Shaping a nanobody against an AraC-type domain

The target is an AraC-type arabinose-binding/dimerisation domain-containing protein from Neisseriaceae.

Target sequence: MKQYTLDPQALIGGVIAEDNDQQLVQLSLQRDNEIPVYETDAIVLLIVLNGSAQITTEKETIDTRGLQVVRLEPHEAHSIRALENHTNILVVKQLTHELVFSKKLRFGSCCL

Starting nanobody, numbered sequentially: DVQLVESGGGLVQAGGSLRLSCAASGFTSRNSTYYWGRQAPGKGREWVSGIMISDGIAAYASSVKGRFTISRDNAKNTLYLQMNNLKPEDTALYYCARYRFRNTGLDYWGQGTQVTVSS

This is the structural model for those sequences.
């Protein structure tokens, strides 16, 4: 069992924890701070802890607030804009268990 | 300890561009976040932009969105701020800082580099 404490004084955010299967990141944003379009091959959960944020994908834009969760599928590009000061979002990136770095080895063994 | 050295400031006319650099003593922790701040004469410190070393996620203050771009070069241990379409209100001392998440929260400050935008 591991316990993690978020930092209410964080600037922008930081990695809370990371292993081969998942990454936990805190975002700590002030009003109108923006994270530009980002995508990943993981499932992404945006858990809004407090404040509010606008989440924009290719297909839609939604407003979120504290106690709401947004699920993004692999390769679903999105941007985030904080709508209030002191908007804290816990980001959970859930990696699949695929061989994510077996990308080279046409010229030798199959390591990437 | 980390040492941070900013460079690339100068005098530029409005509408011009500058690229600031911040040489760091290494991006040794994936928990590190680096950022640019600025301080105009007679004003408090303003956060400008930040980047997480782990995955390169960047964030921007609304006052610089679309004009400034933060980036990093891990091979050179260097942080950059590309500033385009500069305005007189961008005139400030620009400094870089490091935030080590979860351990100390201690910020490290460079000496800063002056940017002056003439109208």
């Amino acid at each position: 069992m591991k316990q993690y404490t978020l930092d209410p004084q964080a600037l922008i955010g930081g990695v809370i924890a990371e292993d081969n299967d998942q990454q936990l990141v805190q975002l700590s944003l002030q009003r109108d701070n923006e994270i530009p379009v980002y995508e990943t091959d993981a499932i992404v959960l945006l858990i809004v802890l407090n404040g509010s944020a606008q989440i924009t994908t290719e297909k839609e834009t939604i407003d979120t607030r504290g106690l709401q969760v947004v699920r993004l599928e692999p390769h679903e590009a999105h941007s985030i804009r904080a709508l209030e000061n002191h908007t804290n979002i816990l980001v959970v990136k859930q990696l699949t268990h695929e061989l994510v770095f077996s990308k080279k080895l046409r010229f030798g063994s199959c390591c990437l | 300890d980390v040492q941070l050295v900013e460079s690339g400031g100068g005098l530029v006319q409005a509408g011009g561009s500058l690229r600031l650099s911040c040489a760091a003593s290494g991006f040794t922790s994936r928990n590190s976040t680096y950022y640019w701040g600025r301080q105009a004469p007679g004003k408090g410190r303003e956060w400008v932009s930040g980047i997480m070393i782990s995955d390169g996620i960047a964030a921007y203050a609304s006052s610089v969105k679309g004009r400034f771009t933060i980036s990093r070069d891990n091979a050179k241990n260097t942080l950059y701020l590309q500033m385009n379409n500069l305005k007189p209100e961008d005139t400030a001392l620009y400094y870089c800082a490091r935030y080590r998440f979860r351990n100390t929260g201690l910020d490290y400050w460079g000496q800063g580099t002056q940017v002056t935008v003439s109208s």

All structures and outcomes here come from computer predictions, with nothing measured in an assay.

The first step is N31I/G50V/D55F/I57V, one edit in the binder's CDR1 loop and three in CDR2. The starting design, our first template, has no reliable placement on the target, so the old residues have no known partners. Computed binding goes down, and without a pose the cause is unclear.

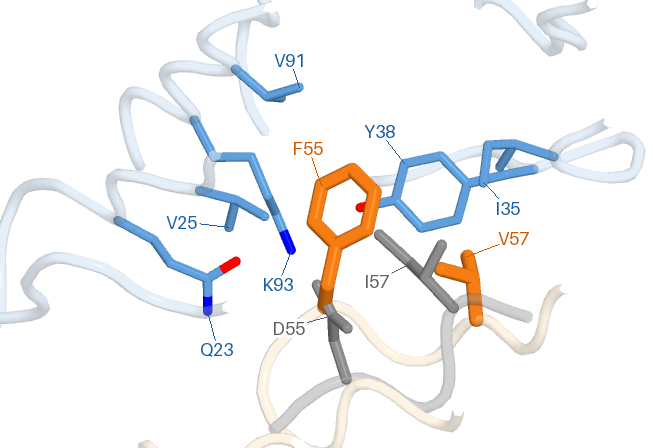
D55F/I57V near target Val25, Tyr38 and Lys93, with old side chains gray, new ones orange and target residues blue. The close-ups each come from a single predicted structure, whose polar contacts are dashed; only those that persist from model to model count as bonds in the text.

Next, I57Y/R102Y puts tyrosines into CDR2 and CDR3 of the same template, again with no old contacts to consult. The variant scores below the start, and the added rings bring no dependable pose.

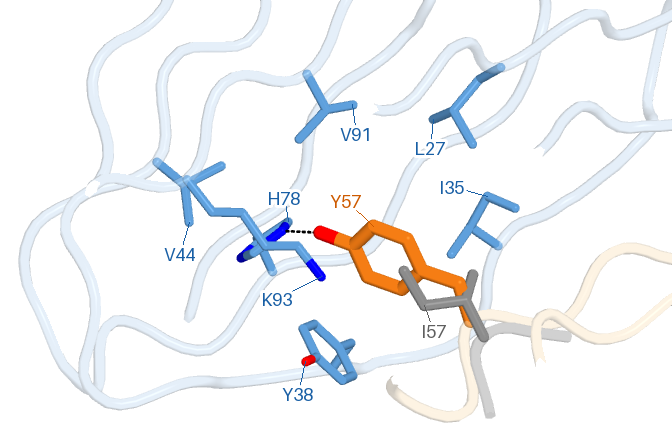
I57Y with target Ile35, Tyr38 and His78.

N31Y/Y35L/I51V/A59E adds one ring to CDR1 and removes another, while trimming a side chain and adding a charge in CDR2. The combination is computed to be unfavorable. Its placement is too uncertain to say why.

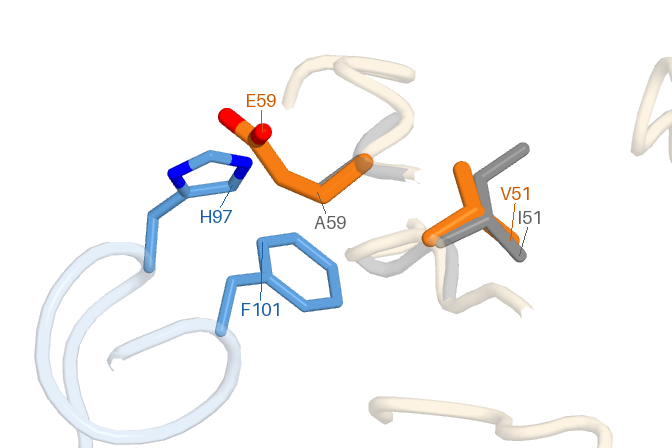
A59E/I51V near target His97 and Phe101, with the old binder laid onto the new pose.

Y99R/F101S trades two CDR3 aromatics, whose partners are unknown, for a charged and a small polar residue. This design is predicted to bind more weakly, and it also lacks a settled position.

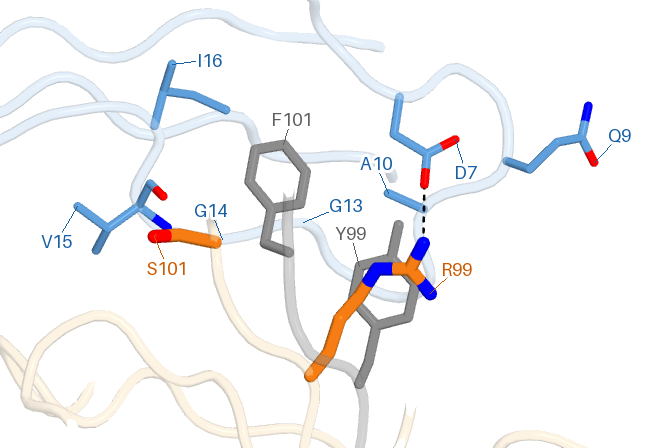
F101S/Y99R beside target Asp7, Ala10 and Ile16.

R30I/S54P removes a charge from CDR1 and puts a rigid proline in CDR2. Computed binding is essentially unchanged and the pose stays unresolved, so the start remains the template.

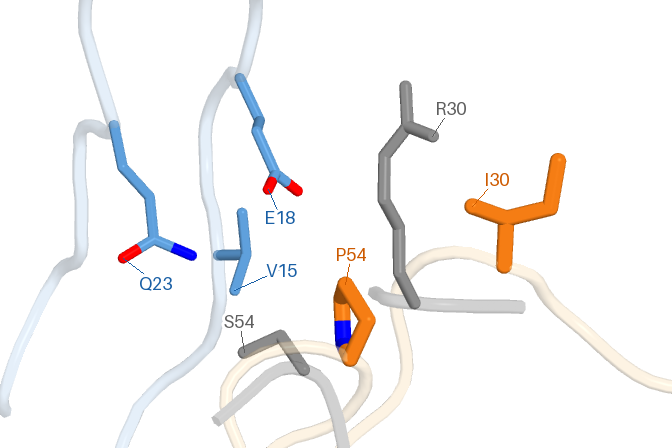
S54P/R30I with target Val15, Glu18 and Gln23.

M52I/A58T brings two beta-branched residues into CDR2, at positions with no established contacts. The modelled interface improves, and this becomes the template. A credible pose appears: binder Ile52 rests on target Gly14, while Thr58 brushes target Ile12, Glu34, Ile35 and Pro36. A stiff hydrophobic side chain may suit the backbone that a glycine leaves exposed, though either edit could be responsible.

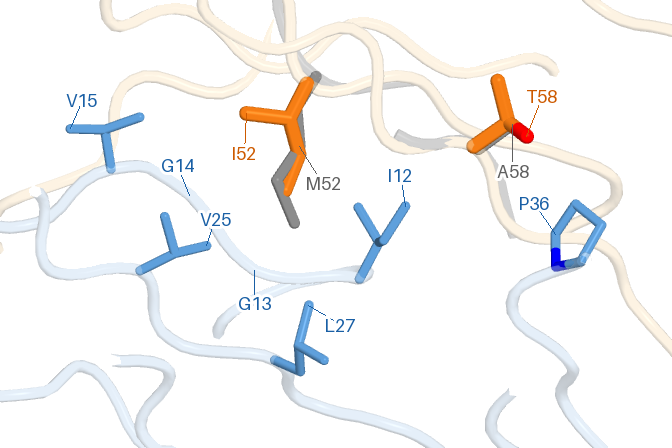
M52I/A58T near target Ile12, Gly14 and Pro36.

In G50V/T58R/F101Y/D107I, the best-connected residue replaced is CDR3's Phe101, which lies against target Asp7, Ala10, Gly13, Gly14, Ile16 and Gln26. Binder Gly50 grazes target Ile12, Asp107 grazes target Leu11, and Thr58 has its light contacts. Computed binding drops sharply. The pose is no longer trustworthy, perhaps because added bulk at 50, 58 or 101 crowds the interface.

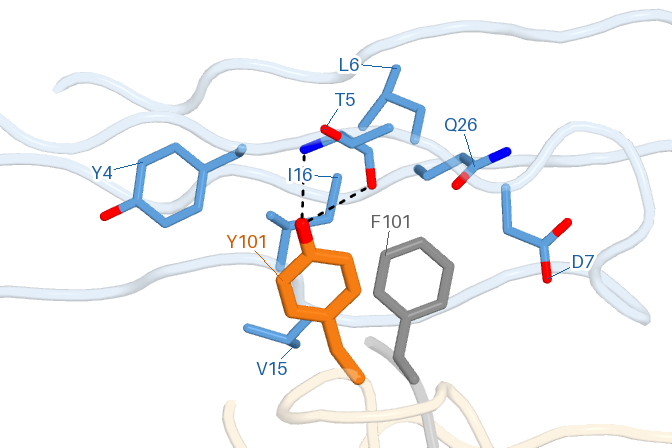
F101Y among target Asp7, Ile16 and Gln26.

N31Y/T33I edits CDR1, where Asn31 skims target Val15, and Thr33 sits on target Ile12 and hydrogen bonds to the Gly13 backbone. The pair scores far below the template. No clear pose survives, so contacts cannot show whether one edit or the combination is at fault.

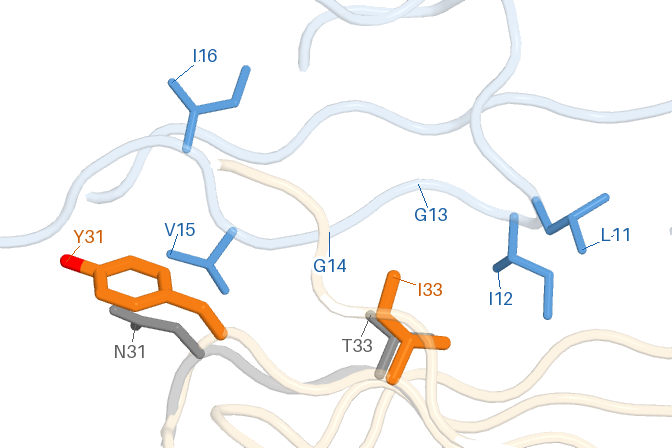
T33I/N31Y along target Ile12, Gly13 and Val15.

T33I/D55V replaces the same threonine along with CDR2's Asp55, which forms a salt bridge with target Lys93. The design is predicted to bind more tightly, and both edits are carried forward. Ile33 packs against target Ile12 and Gly13, Val55 lightly meets target Val15, Gln23 and Val25, and binder Phe101 gains target Val15. Hydrophobic packing seems to repay the loss of two polar bonds. Since T33I also appears in the previous step, its companion edit evidently matters.

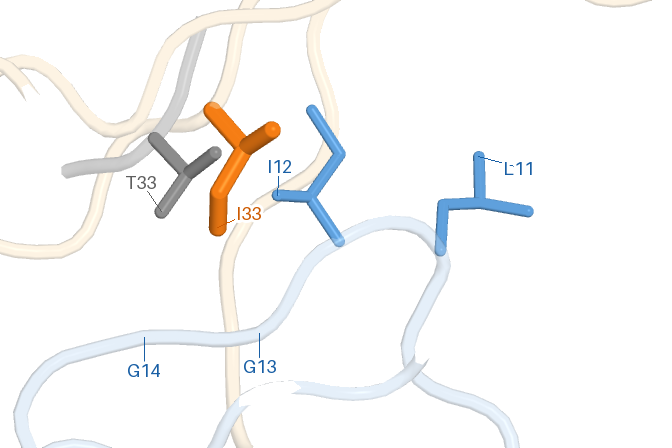
T33I with target Leu11, Ile12, Gly13 and Gly14.

N31Y/Y34M/V55T/R102V spans all three loops. Binder Asn31 now hydrogen bonds to the backbone of target Val15, while Arg102 bonds to the backbone of target Ile16 and packs against that residue. Val55 makes its glancing contacts, and Tyr34 has no steady partner. The modelled interface deteriorates badly and the placement becomes uncertain. Losing both backbone bonds may contribute, as might a change in how residue 34 supports its loop.

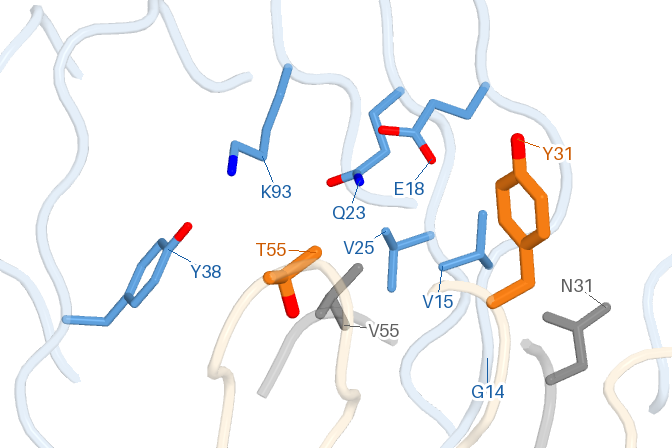
V55T/N31Y near target Val15, Glu18 and Val25.

Then comes I52H/G56I/Y99F/F101V. Binder Ile52 covers target Ile12 through Gly14, Gly56 has no lasting contact, Tyr99 hydrogen bonds to target Asp7 and leans on Ala10, and Phe101 holds its broad patch. The set is computed to be strongly unfavorable, with no reliable pose. Plausible costs include a polar histidine on a nonpolar surface, a missing hydroxyl and a much smaller side chain at 101.

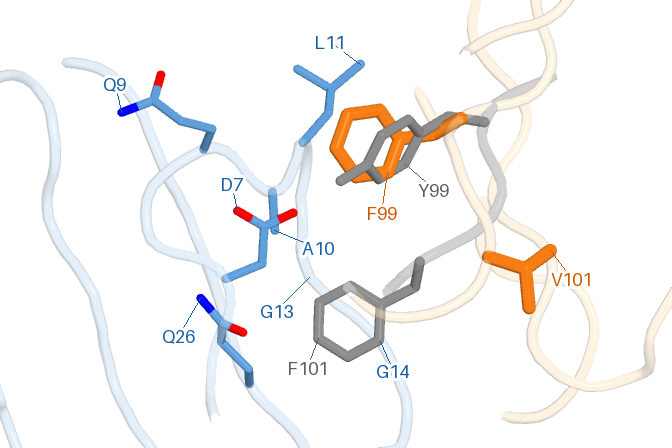
F101V/Y99F beside target Asp7, Ala10 and Gln26.

R100D/R102V/N103S strips positive charge from CDR3. Of the old residues, only Arg102 steadily engages the target, at Ile16. Computed binding falls. Val102 only brushes target Val15, Asp100 and Ser103 find no partners, and binder Phe101 loses its packing on Val15. The loop may sit less snugly in this template.

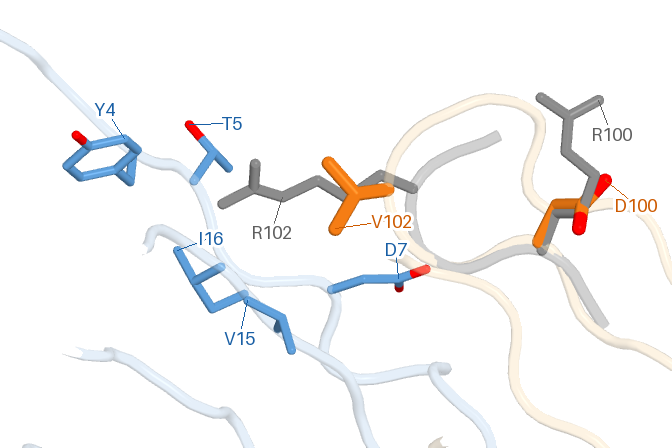
R102V/R100D with target Asp7, Val15 and Ile16.

N31Y/S54L/G56E/Y99R replaces two hydrogen-bonding residues, Asn31 at the target's Val15 backbone and Tyr99 at its Asp7. Binder Ser54 just reaches Val15, and Gly56 has no regular partner. The result scores above the template and takes its place. Tyr31 packs against target Val15 and Glu18 and hydrogen bonds to the latter, while Leu54 covers both and target Gln23. Glu56 grazes target Tyr38, and Arg99 grazes target Ala10 and Leu11.

Neighbors shift too: binder Ile33 moves from target Ile12 to Gly14, Tyr35 picks up Ile12, and Ile52 leaves the glycines for target Val25. Fuller coverage around Val15 and Glu18 is a likely benefit, but N31Y has also been in three losing sets, so any value it has seems to depend on context.

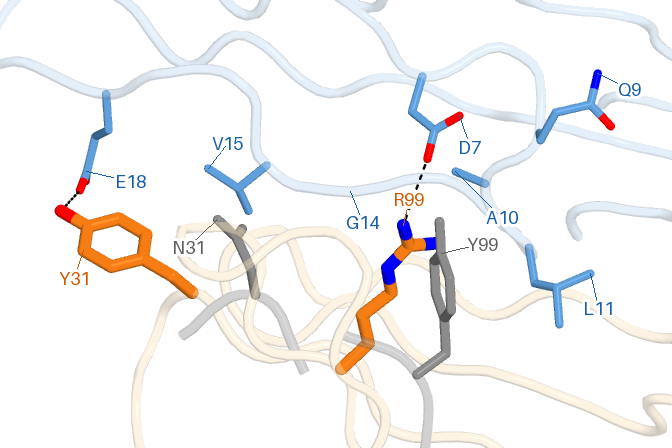
Y99R/N31Y near target Ala10, Leu11, Val15 and Glu18.

E56G/F101L removes the glutamate that grazes target Tyr38 and the ring now resting on target Val15 and Ile16. The variant is predicted to bind more weakly. Gly56 makes no steady contact, and Leu101 settles on target Gly14 instead. Every set replacing Phe101 has lost ground, which suggests its shape suits this strand, although none tests it alone.

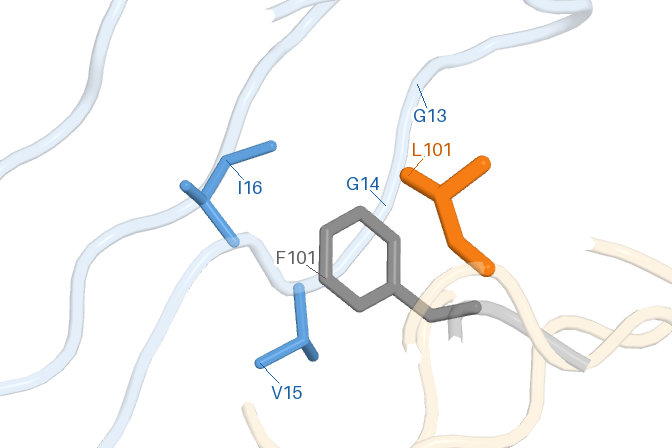
F101L with target Gly14, Val15 and Ile16.

I33Y/L54N enlarges the binder residue lying on target Gly14 and makes polar the one covering target Val15, Glu18 and Gln23. Computed binding goes down steeply, leaving no dependable pose. Tyrosine may be too large so close to the target backbone, and asparagine would offer less nonpolar surface than leucine.

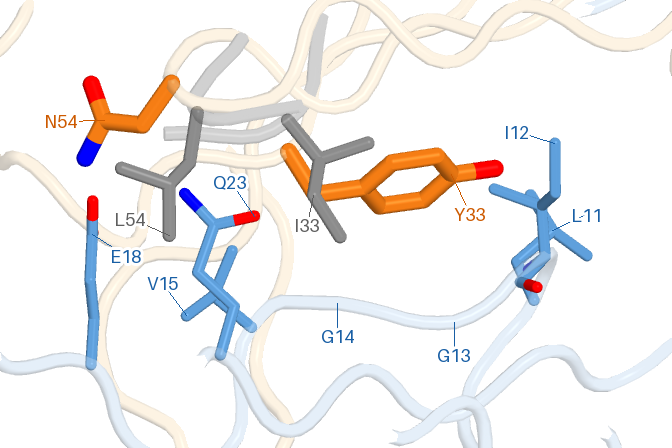
I33Y/L54N beside target Gly14, Val15, Glu18 and Gln23.

Y35I/A59I/R99K makes one edit in each loop. Binder Tyr35 packs against target Leu11 and Ile12, Ala59 just reaches target Ile12, Glu34 and Ile35, and Arg99 skims target Ala10 and Leu11. The modelled interface improves, giving a new template. Binder Ile35 keeps the tyrosine's partners, Ile59 fits against target Ile12, Leu29 and Ile35, and Lys99 hydrogen bonds to the backbone of target Leu11 and Gly13. Binder Ile33 also regains Ile12, and Leu106 meets Leu11. Isoleucine at 59 probably fills hydrophobic space that alanine leaves open, though the three edits share the credit.

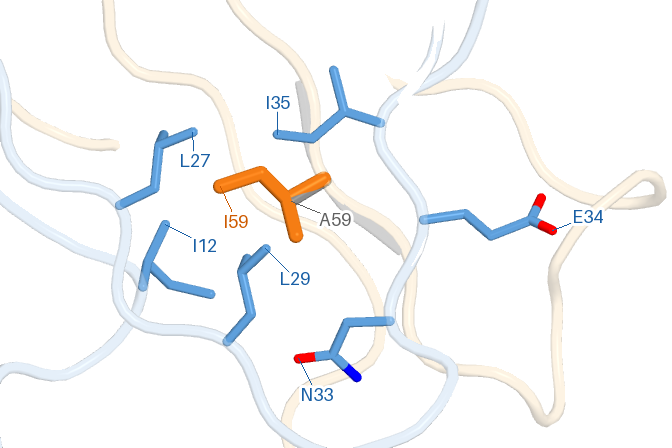
A59I among target Ile12, Leu29 and Ile35.

R30Y/Y31I changes two CDR1 partners of target Glu18: Arg30 forms a salt bridge with it, and Tyr31 hydrogen bonds to it while also covering target Val15. The change is computed to be unfavorable. Tyr30 has no stable contact and Ile31 keeps only Val15, suggesting that the glutamate is better served by a positive charge and a well-placed hydroxyl.

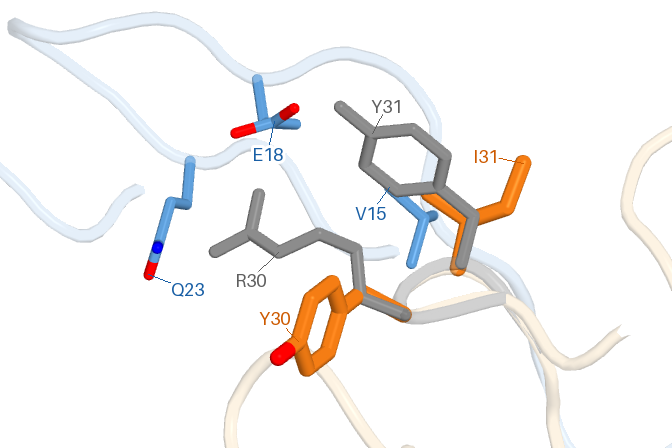
Y31I/R30Y with target Val15, Glu18 and Gln23.

I59A/K99R/R102V shortens Ile59 in its hydrophobic cluster, swaps the backbone-bonding Lys99, and replaces Arg102, which now has no steady contact. It scores below the template. Ala59 keeps target Ile12 but loses Leu29 and Ile35. Arg99 preserves the backbone bonds, and Val102 gains packing along target Gly13 through Ile16, yet binder Phe101 and Leu106 let go of target Val15 and Leu11, respectively. The space left at 59 is a likely cost, and the new contacts at 102 do not rescue the set.

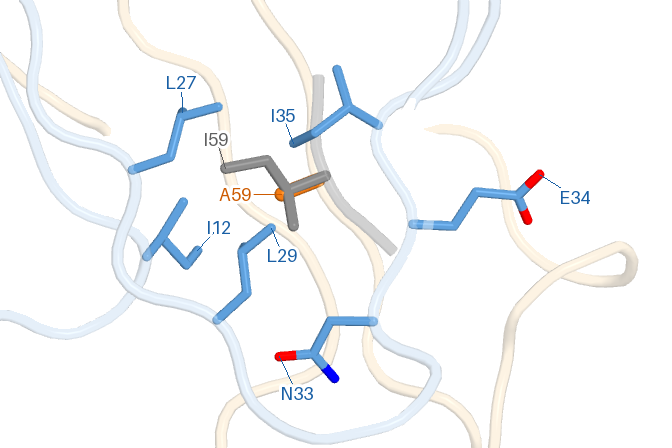
I59A near target Ile12, Leu29 and Ile35.

The best design overall is the template made by Y35I/A59I/R99K. It carries N31Y/T33I/Y35I/M52I/S54L/D55V/G56E/A58T/A59I/Y99K, has a confidently modelled interface, and is predicted to bind far more tightly than the start.

Final sequence: DVQLVESGGGLVQAGGSLRLSCAASGFTSRYSIYIWGRQAPGKGREWVSGIIILVEITIYASSVKGRFTISRDNAKNTLYLQMNNLKPEDTALYYCARKRFRNTGLDYWGQGTQVTVSS

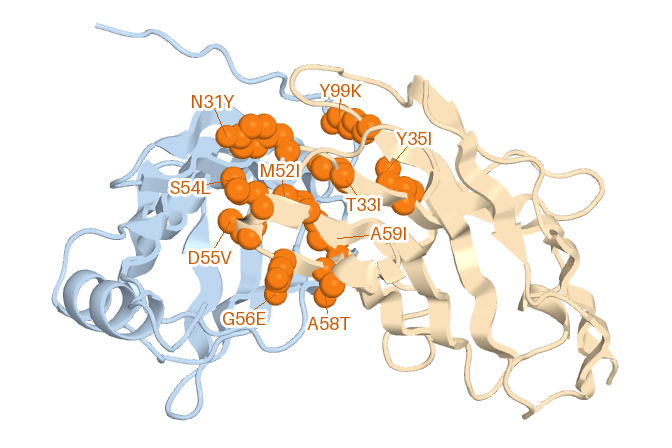
The whole final complex, with the target pale blue, the binder pale orange and side chains that differ from the start as orange spheres.

The predictions favor a binder that covers the target's Leu11 to Val15 stretch and its neighbors with branched hydrophobic side chains. Isoleucines at binder positions 33, 35 and 59 surround target Ile12, helped by framework Trp47, with Leu106 on target Leu11. In CDR2, Ile52, Leu54, Val55 and Ile57 extend that surface over target Val15, Gln23, Val25, Ile35 and Tyr38, while CDR3's Phe101 adds a ring on Val15.

Polar groups are favored where they have specific partners: binder Arg30 and Tyr31 at target Glu18, Lys99 at the target's Leu11 and Gly13 backbone, and framework Lys65 and the Tyr60 backbone at target Glu34. The predictions argue against a bulky ring at 33, polar residues at 52 or 54, a short side chain at 59, replacing Phe101, and abandoning Glu18. Because every step combines edits, each of these preferences is an inference about a residue in its surroundings.